# Side-chain replacements in a minibinder against an Anaerococcus helix-turn-helix protein

The target is a DNA-binding helix-turn-helix protein from Anaerococcus.

Target sequence: MKDRIKKIRKTLGLSGEKFGENIGLKRSSISQLETGTNNPTDQVIKSICLAYNVNENWLRTGNGEMFIETKDSFLDSISKQFNLEELDVKILESYIDLPPEKRQVIKDYLKSLNK

Starting binder: MSKAIKAIRILTLLFFYLDALDGTKSNEELLKAAKEYKKYLKKRKEKEKDNPEAVKDYDKLIFLVNRLIAFLKANQ

Computed backbone of the complex, before any changes:
Amino acid sequence: MKDRIKKIRKTLGLSGEKFGENIGLKRSSISQLETGTNNPTDQVIKSICLAYNVNENWLRTGNGEMFIETKDSFLDSISKQFNLEELDVKILESYIDLPPEKRQVIKDYLKSLNK
Amino acid sequence: MSKAIKAIRILTLLFFYLDALDGTKSNEELLKAAKEYKKYLKKRKEKEKDNPEAVKDYDKLIFLVNRLIAFLKANQ
């Protein structure tokens, strides 16, 4: 379990301090979890899974995928990261149902704006 | 980061994510493109390193790209 906790943090590009901040733990507590000095409680495991969209079964057992990746989990993550209002989220939702060819047209336009 | 630029980059990530979930493009193609976009975001972050608000926004985008890359690697 300790190696999977560290893998979550490293994959997300977070410091121990930033990782702990979102789950109410100090940097030293994260270090103790990652070294195996302390075992995470069920509450800590659930907090990690909720904060970072982690698959609890994977975190506990290594089985399955590390992250829960659905359309809803992605929208939730963007909304939280950028503090989006309900109207902004509804606008993003309108793009989810676009057929792939229409999405490609918009992607090509966005690529020209990202330069 | 301006509201318009932020929206463009968020929408770009949304479409990467939808392509990954729909299986309409190969994971190899998407992984290459996602890594290129991550590199672009890091370059933009460095150019705006003296703007703390922009740095925070780029870190949020990079966080989401890192998650996408991990998903693509796991499903290769």
């Amino acid at each position: 379990m300790k190696d999977r906790i560290k893998k979550i943090r490293k994959t997300l590009g977070l410091s121990g301090e930033k990782f702990g901040e979102n789950i109410g733990l100090k940097r030293s507590s994260i270090s103790q979890l990652e070294t195996g000095t302390n075992n995470p409680t069920d509450q800590v495991i659930k907090s990690i899974c909720l904060a970072y969209n982690v698959n609890e079964n994977w975190l506990r057992t290594g089985n399955g995928e590390m992250f829960i990746e659905t359309k809803d989990s992605f929208l939730d993550s963007i909304s939280k990261q950028f503090n989006l209002e309900e109207l902004d989220v509804k606008i993003l939702e309108s793009y989810i149902d676009l057929p792939p060819e229409k999405r490609q047209v918009i992607k090509d336009y966005l690529k020209s704006l990202n330069k | 980061m301006s509201k318009a630029i932020k929206a463009i980059r968020i929408l770009t990530l949304l479409f990467f994510y939808l392509d990954a979930l729909d299986g309409t493009k190969s994971n190899e193609e998407l992984l290459k493109a996602a890594k290129e976009y991550k590199k672009y975001l890091k370059k933009r972050k460095e150019k705006e390193k003296d703007n703390p608000e922009a740095v925070k926004d780029y870190d949020k985008l990079i966080f989401l790209v890192n998650r996408l890359i991990a998903f693509l690697k796991a499903n290769q």

Every structure and every change in binding here comes from computation, not measurement.

1. Leu64→Phe replaces a binder helix 3 residue that only grazes target Ser77, Ile78 and Phe82. Upon this replacement, the complex is predicted to form more readily, and the mutant becomes the parent. The ring lies against those residues and reaches target Phe74 and Gln81, probably filling space that leucine leaves empty. The gain comes although binder Tyr17 loses its hydrogen bonds to target Glu69 and Thr70.

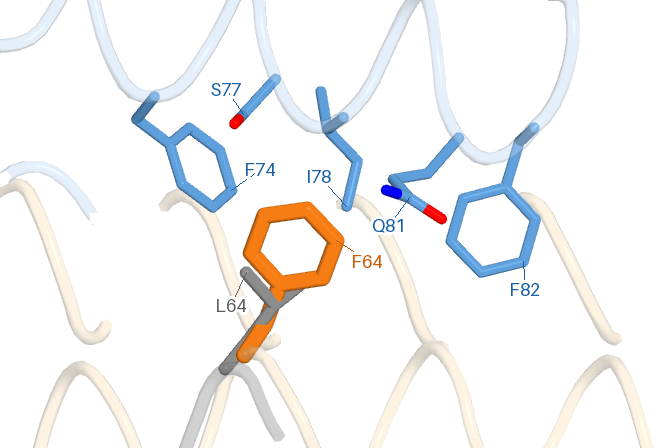
Leu64→Phe beside target Phe74, Ile78 and Phe82, with the old side chain gray, the new one orange and target residues blue. In every panel, a dashed line is a polar contact in that particular model; the text goes by what most predictions agree on, which may be fewer bonds.

2. Ile10→Ser, Asp19→Glu and Ala70→Ile come together. Binder Ile10 contacts target Ile78, Phe82 and Leu92; Asp19 pairs with target Arg103 and Lys107; Ala70 meets target Thr11 and Phe67. All told, the mutant is expected to bind far more weakly. It cannot be placed reliably, so lost hydrophobic contact at 10 and crowding at 70 are only suspects.

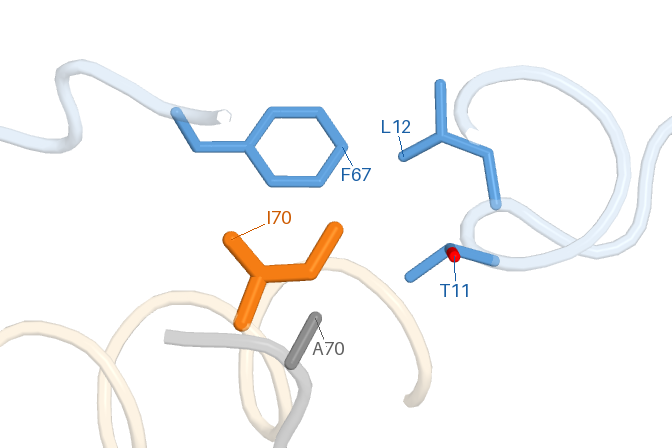
Ala70→Ile with target Thr11, Leu12 and Phe67.

3. Phe63→Met changes a binder residue resting on target Tyr52. In silico, this should raise affinity, and it is carried forward. Methionine keeps Tyr52 and adds target Leu12, Leu14 and Gln81, suggesting that a flexible chain follows this surface better than a rigid ring.

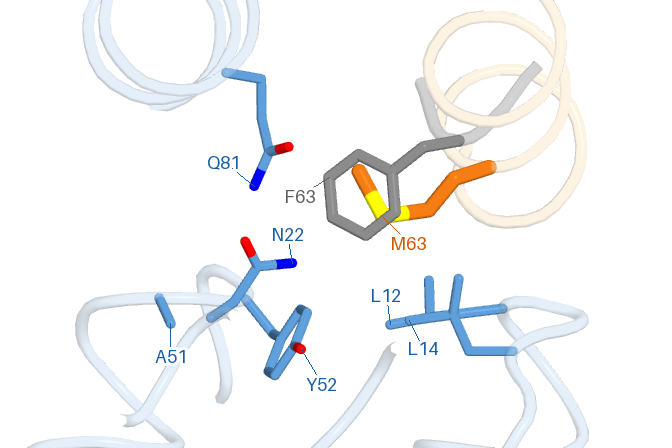
Phe63→Met with target Leu12, Leu14, Tyr52 and Gln81.

4. Leu13→Gln, Phe15→His and Leu21→Phe alter the binder's helix 1. Leu13 touches target Phe74; Phe15 spans target Tyr95, Arg103, Ile106, Lys107 and Leu110; Leu21 covers target Glu69, Thr70 and Lys71. The trio greatly weakens the predicted interaction. Gln13 hardly reaches Phe74, His15 hydrogen-bonds to Tyr95 but otherwise keeps only Lys107, and Phe21 retains leucine's partners. Lost nonpolar contact is plausible, though no replacement can be blamed individually.

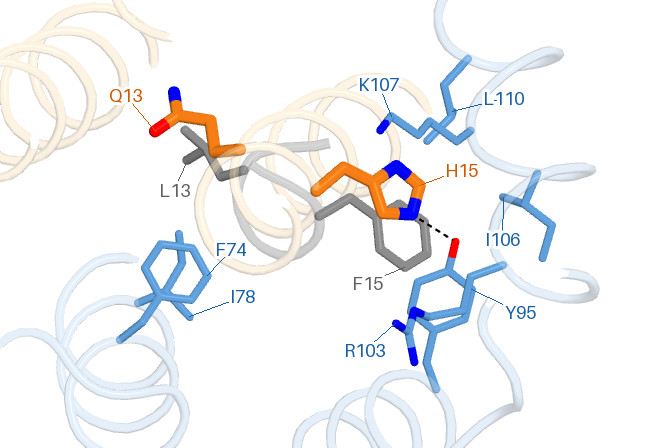
Phe15→His and Leu13→Gln with target Phe74, Tyr95, Lys107 and Leu110.

5. Tyr17→Arg, Arg67→Gln and Ala70→Leu are combined. Binder Tyr17 sits against target Phe74 and Ala70 against target Phe67. Binder Arg67 lies along target Leu12, Asn53 and Phe67, with a salt bridge to Glu69 and a hydrogen bond to Ser77. Following these replacements, the modelled complex is much less stable. No dependable arrangement emerges; losing arginine's network is one possible cause among several.

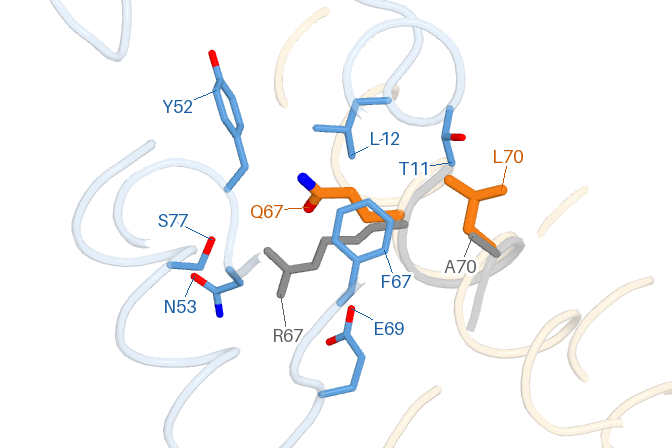
Arg67→Gln and Ala70→Leu, overlaid on the parent's pose, with target Phe67, Glu69 and Ser77.

6. Leu11→Tyr enlarges a binder residue touching target Tyr95 and Leu110. With this replacement, the complex is predicted to form less readily. Tyrosine keeps Leu110 and trades Tyr95 for target Leu92, while binder Ile10 and Leu14 both lose Leu92. The ring seems to rearrange its neighbours' contacts, unprofitably in this parent.

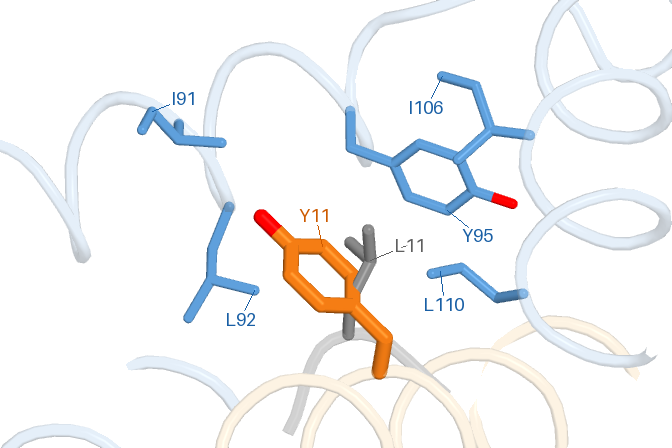
Leu11→Tyr with target Leu92, Tyr95 and Leu110.

7. Ile8→Leu reshapes a binder side chain lying against target Leu110 and Leu113. Overall, the mutant is computed to bind much more weakly. Leu8 meets only target Asn114, and binder Ile10 and Leu14 lose target Leu92. The isomers are similarly hydrophobic, so the position of the branch probably matters.

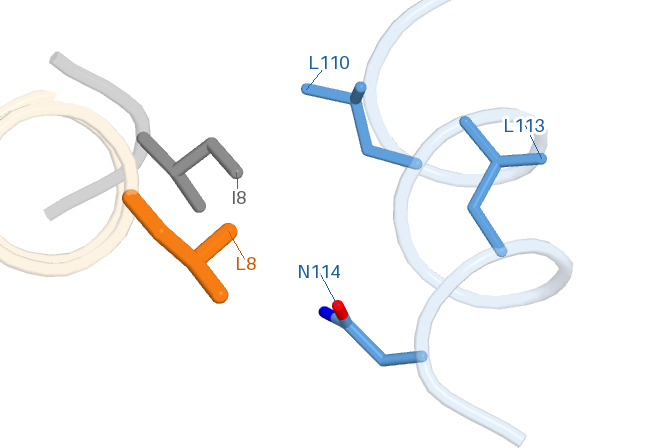
Ile8→Leu with target Leu110, Leu113 and Asn114.

8. Leu21→Glu puts a charge where the binder covers target Glu69, Thr70 and Lys71. In silico, this should lower affinity sharply. Glutamate makes a salt bridge and a backbone hydrogen bond with Lys71 but abandons the other two. Those bonds apparently do not repay the lost packing, and nearby Glu69 may repel the acid.

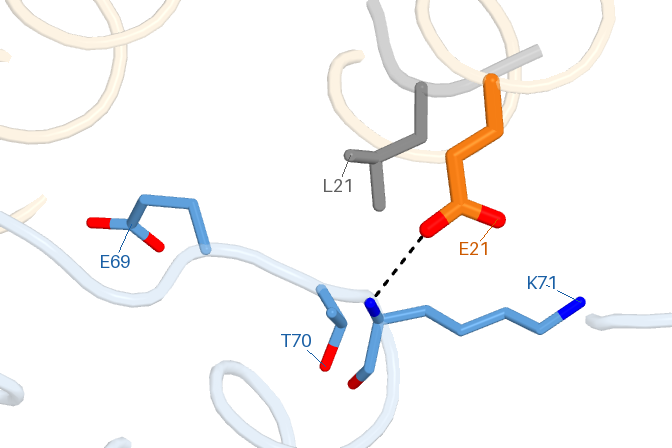
Leu21→Glu with target Glu69, Thr70 and Lys71.

9. Tyr17→Asp swaps out the binder ring resting on target Phe74. The thing to know is that it severely weakens the predicted interaction. The mutant finds no convincing position, but a short acid would presumably cover Phe74 poorly and sit uncomfortably near target Glu69.

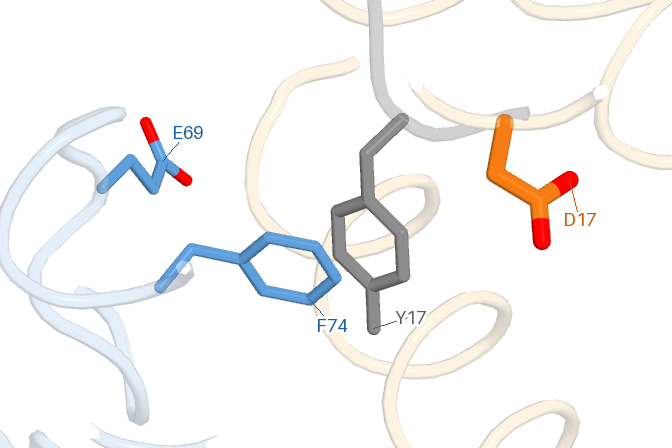
Tyr17→Asp with target Glu69 and Phe74.

10. Leu11→Tyr returns, with Asp22→Glu and Lys56→Glu. Binder Leu11 touches target Tyr95 and Leu110, Asp22 pairs with target Arg103, and Lys56 skims target Lys18. Following these replacements, the modelled complex is more stable, and all three enter the parent. Tyr11 now contacts target Leu92, Tyr95 and Leu110 together, Glu22 bridges target Lys71 and Arg103, and Glu56 remains marginal. Since Tyr11 alone is unfavorable, its companions evidently matter, perhaps through glutamate's longer reach at 22, but neither is tested alone.

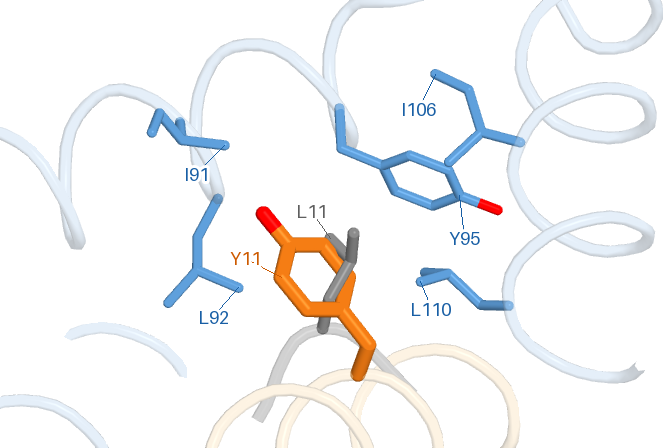
Leu11→Tyr with target Ile91, Leu92, Tyr95 and Leu110.

11. Tyr17→Met, Lys60→Ala and Phe64→Glu come together. Binder Tyr17 meets target Phe74; Lys60 lies along target Gln81 and Phe82, hydrogen-bonding to the Gln81 backbone; Phe64 covers the target helix from Phe74 to Phe82. Upon these replacements, the complex is predicted to form far less readily. Its geometry is uncertain, but stripping this largely nonpolar face of cover while introducing a charge is probably costly.

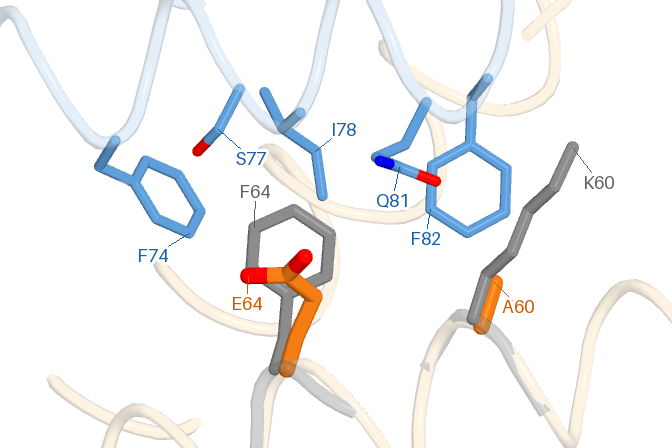
Phe64→Glu and Lys60→Ala, overlaid on the parent's pose, with target Phe74, Ile78, Gln81 and Phe82.

12. Ala70→Leu, now alone, enlarges the binder's contact with target Phe67. All told, the mutant is expected to bind far more weakly. Leucine adds target Thr11 and Met66, while binder Arg67 loses its packing against target Glu69. Bulk here may wedge the surfaces apart, which also fits the earlier mutants carrying Ile70 or Leu70.

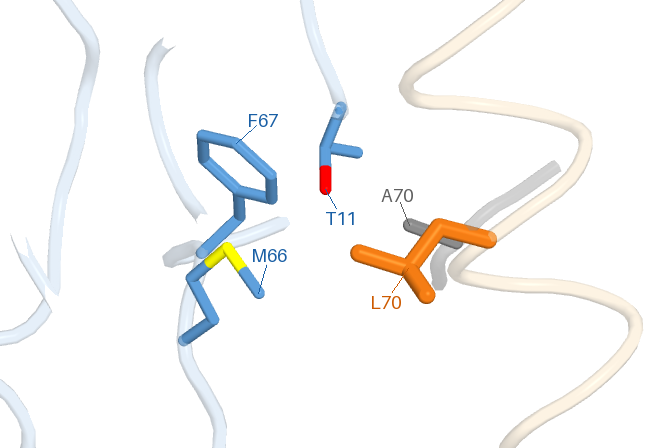
Ala70→Leu with target Thr11, Met66 and Phe67.

13. Lys6→Trp, Leu18→Trp and Arg67→Glu are combined. Binder Lys6 touches target Phe82; Leu18 nestles among target Lys71, Tyr95, Ile96 and Arg103; Arg67 pairs with target Glu69. In silico, these should lower affinity greatly. Without a trustworthy model, repulsion from Glu69 and crowding by tryptophan remain conjectures.

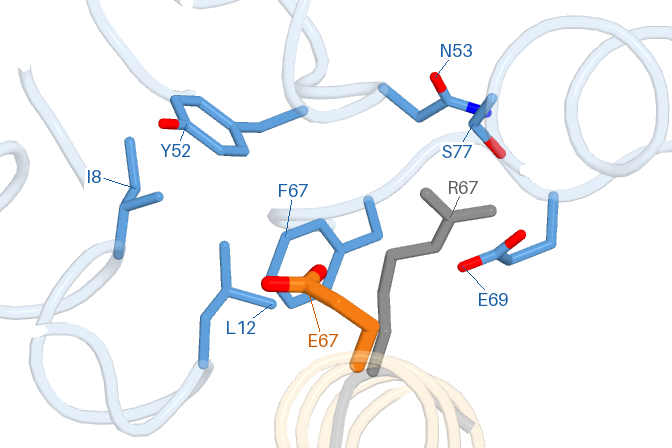
Arg67→Glu, overlaid on the parent's pose, with target Leu12, Phe67, Glu69 and Ser77.

14. Leu21→Phe, Glu22→Asp and Met63→Lys come together. Binder Leu21 covers target Glu69 through Lys71, Glu22 bridges target Lys71 and Arg103, and Met63 contacts target Leu12, Leu14, Tyr52 and Gln81. This set greatly weakens the predicted interaction, leaving the binder's placement unresolved. A charge among the target's leucines could be responsible, as could the shorter acid or the bulkier ring.

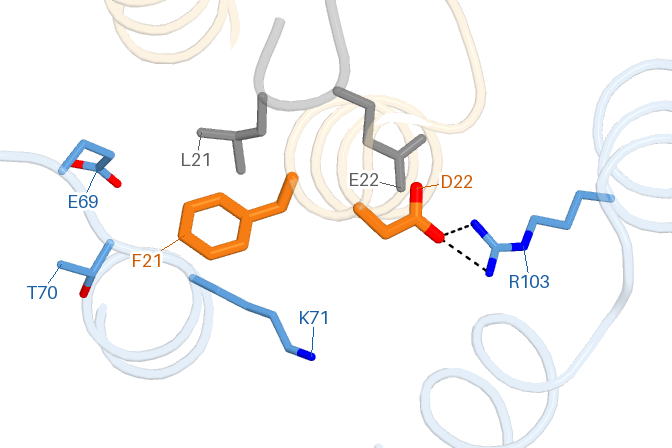
Leu21→Phe and Glu22→Asp with target Glu69, Thr70, Lys71 and Arg103.

15. Phe64→Gln replaces the binder ring covering target Phe74, Ser77, Ile78, Gln81 and Phe82. Following this replacement, the modelled complex is much less stable. Glutamine hydrogen-bonds to Ser77 and Gln81 and keeps Ile78, but loses both phenylalanines, while binder Arg67 trades its Ser77 bond for bonds to the target backbone. Aromatic coverage seems worth more here than polar bonds.

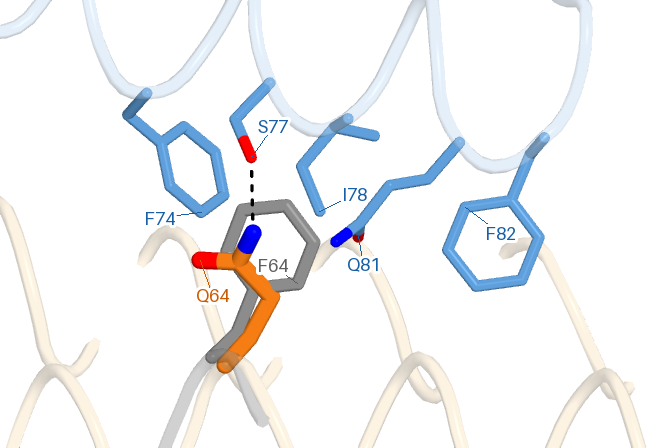
Phe64→Gln with target Phe74, Ser77, Gln81 and Phe82.

16. Lys6→Val shortens a binder residue touching target Phe82. With this replacement, the complex is predicted to form about as readily, and the parent stays. Valine keeps the contact, so lysine's carbon chain probably matters more than its charge.

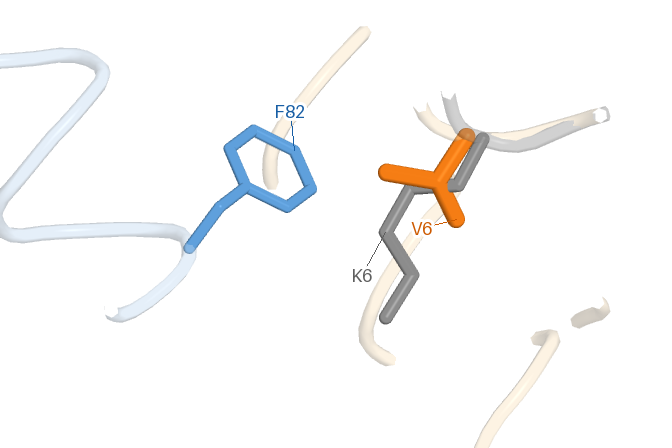
Lys6→Val with target Phe82.

17. Glu56→Gln neutralizes a binder residue that just brushes target Lys18. Overall, the mutant is computed to bind much as before, and the parent is retained. Glutamine makes no lasting target contact, suggesting that a negative charge here contributes little.

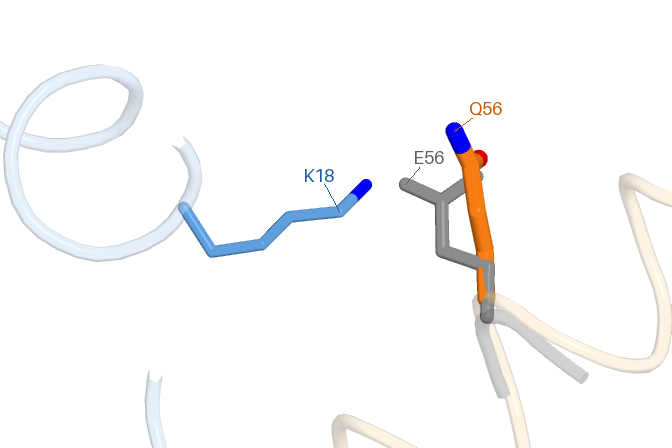
Glu56→Gln with target Lys18.

The best design is mutant 10, carrying Leu11→Tyr, Asp22→Glu, Lys56→Glu, Phe63→Met and Leu64→Phe. It is predicted to bind far better than the starting binder, with a confidently modelled interface.

Final binder: MSKAIKAIRIYTLLFFYLDALEGTKSNEELLKAAKEYKKYLKKRKEKEKDNPEAVEDYDKLIMFVNRLIAFLKANQ

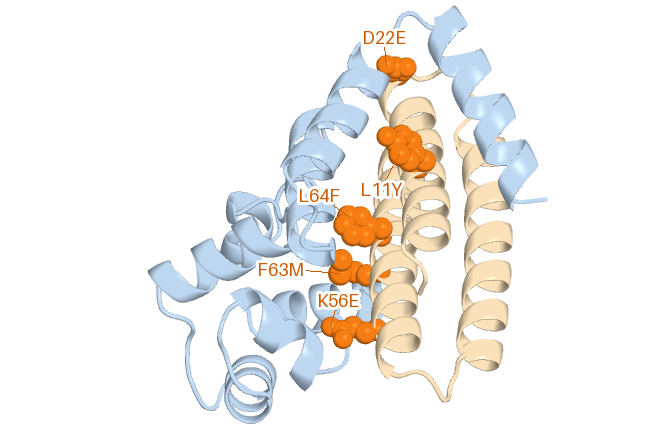
The final complex, with the target pale blue, the binder pale orange and side chains that differ from the start as orange spheres.

The predictions favor well-fitted hydrophobic side chains along binder helices 1 and 3. On helix 3, that means an aromatic ring at 64 over target Phe74, Ile78 and Phe82, a flexible methionine at 63 beside target Leu12 and Tyr52, and a small residue at 70. On helix 1, they favor keeping Ile8, Tyr17 against target Phe74, and Leu21 over the target's Glu69–Lys71 stretch. Binder Ile10, Leu13, Phe15 and Leu18 also make nonpolar contacts, though they are only tested in combinations.

The best model sets binder Arg67 against target Glu69, and binder acids at 19 and 22 against target Lys107, Arg103 and Lys71. Tyr11 is favored only in company with Glu22 and Glu56. Binder positions 6 and 56 tolerate valine and glutamine, respectively. The predictions disfavor bulk at 70, leucine at 8, acids at 17 or 21, and giving up the ring at 64 for hydrogen bonds.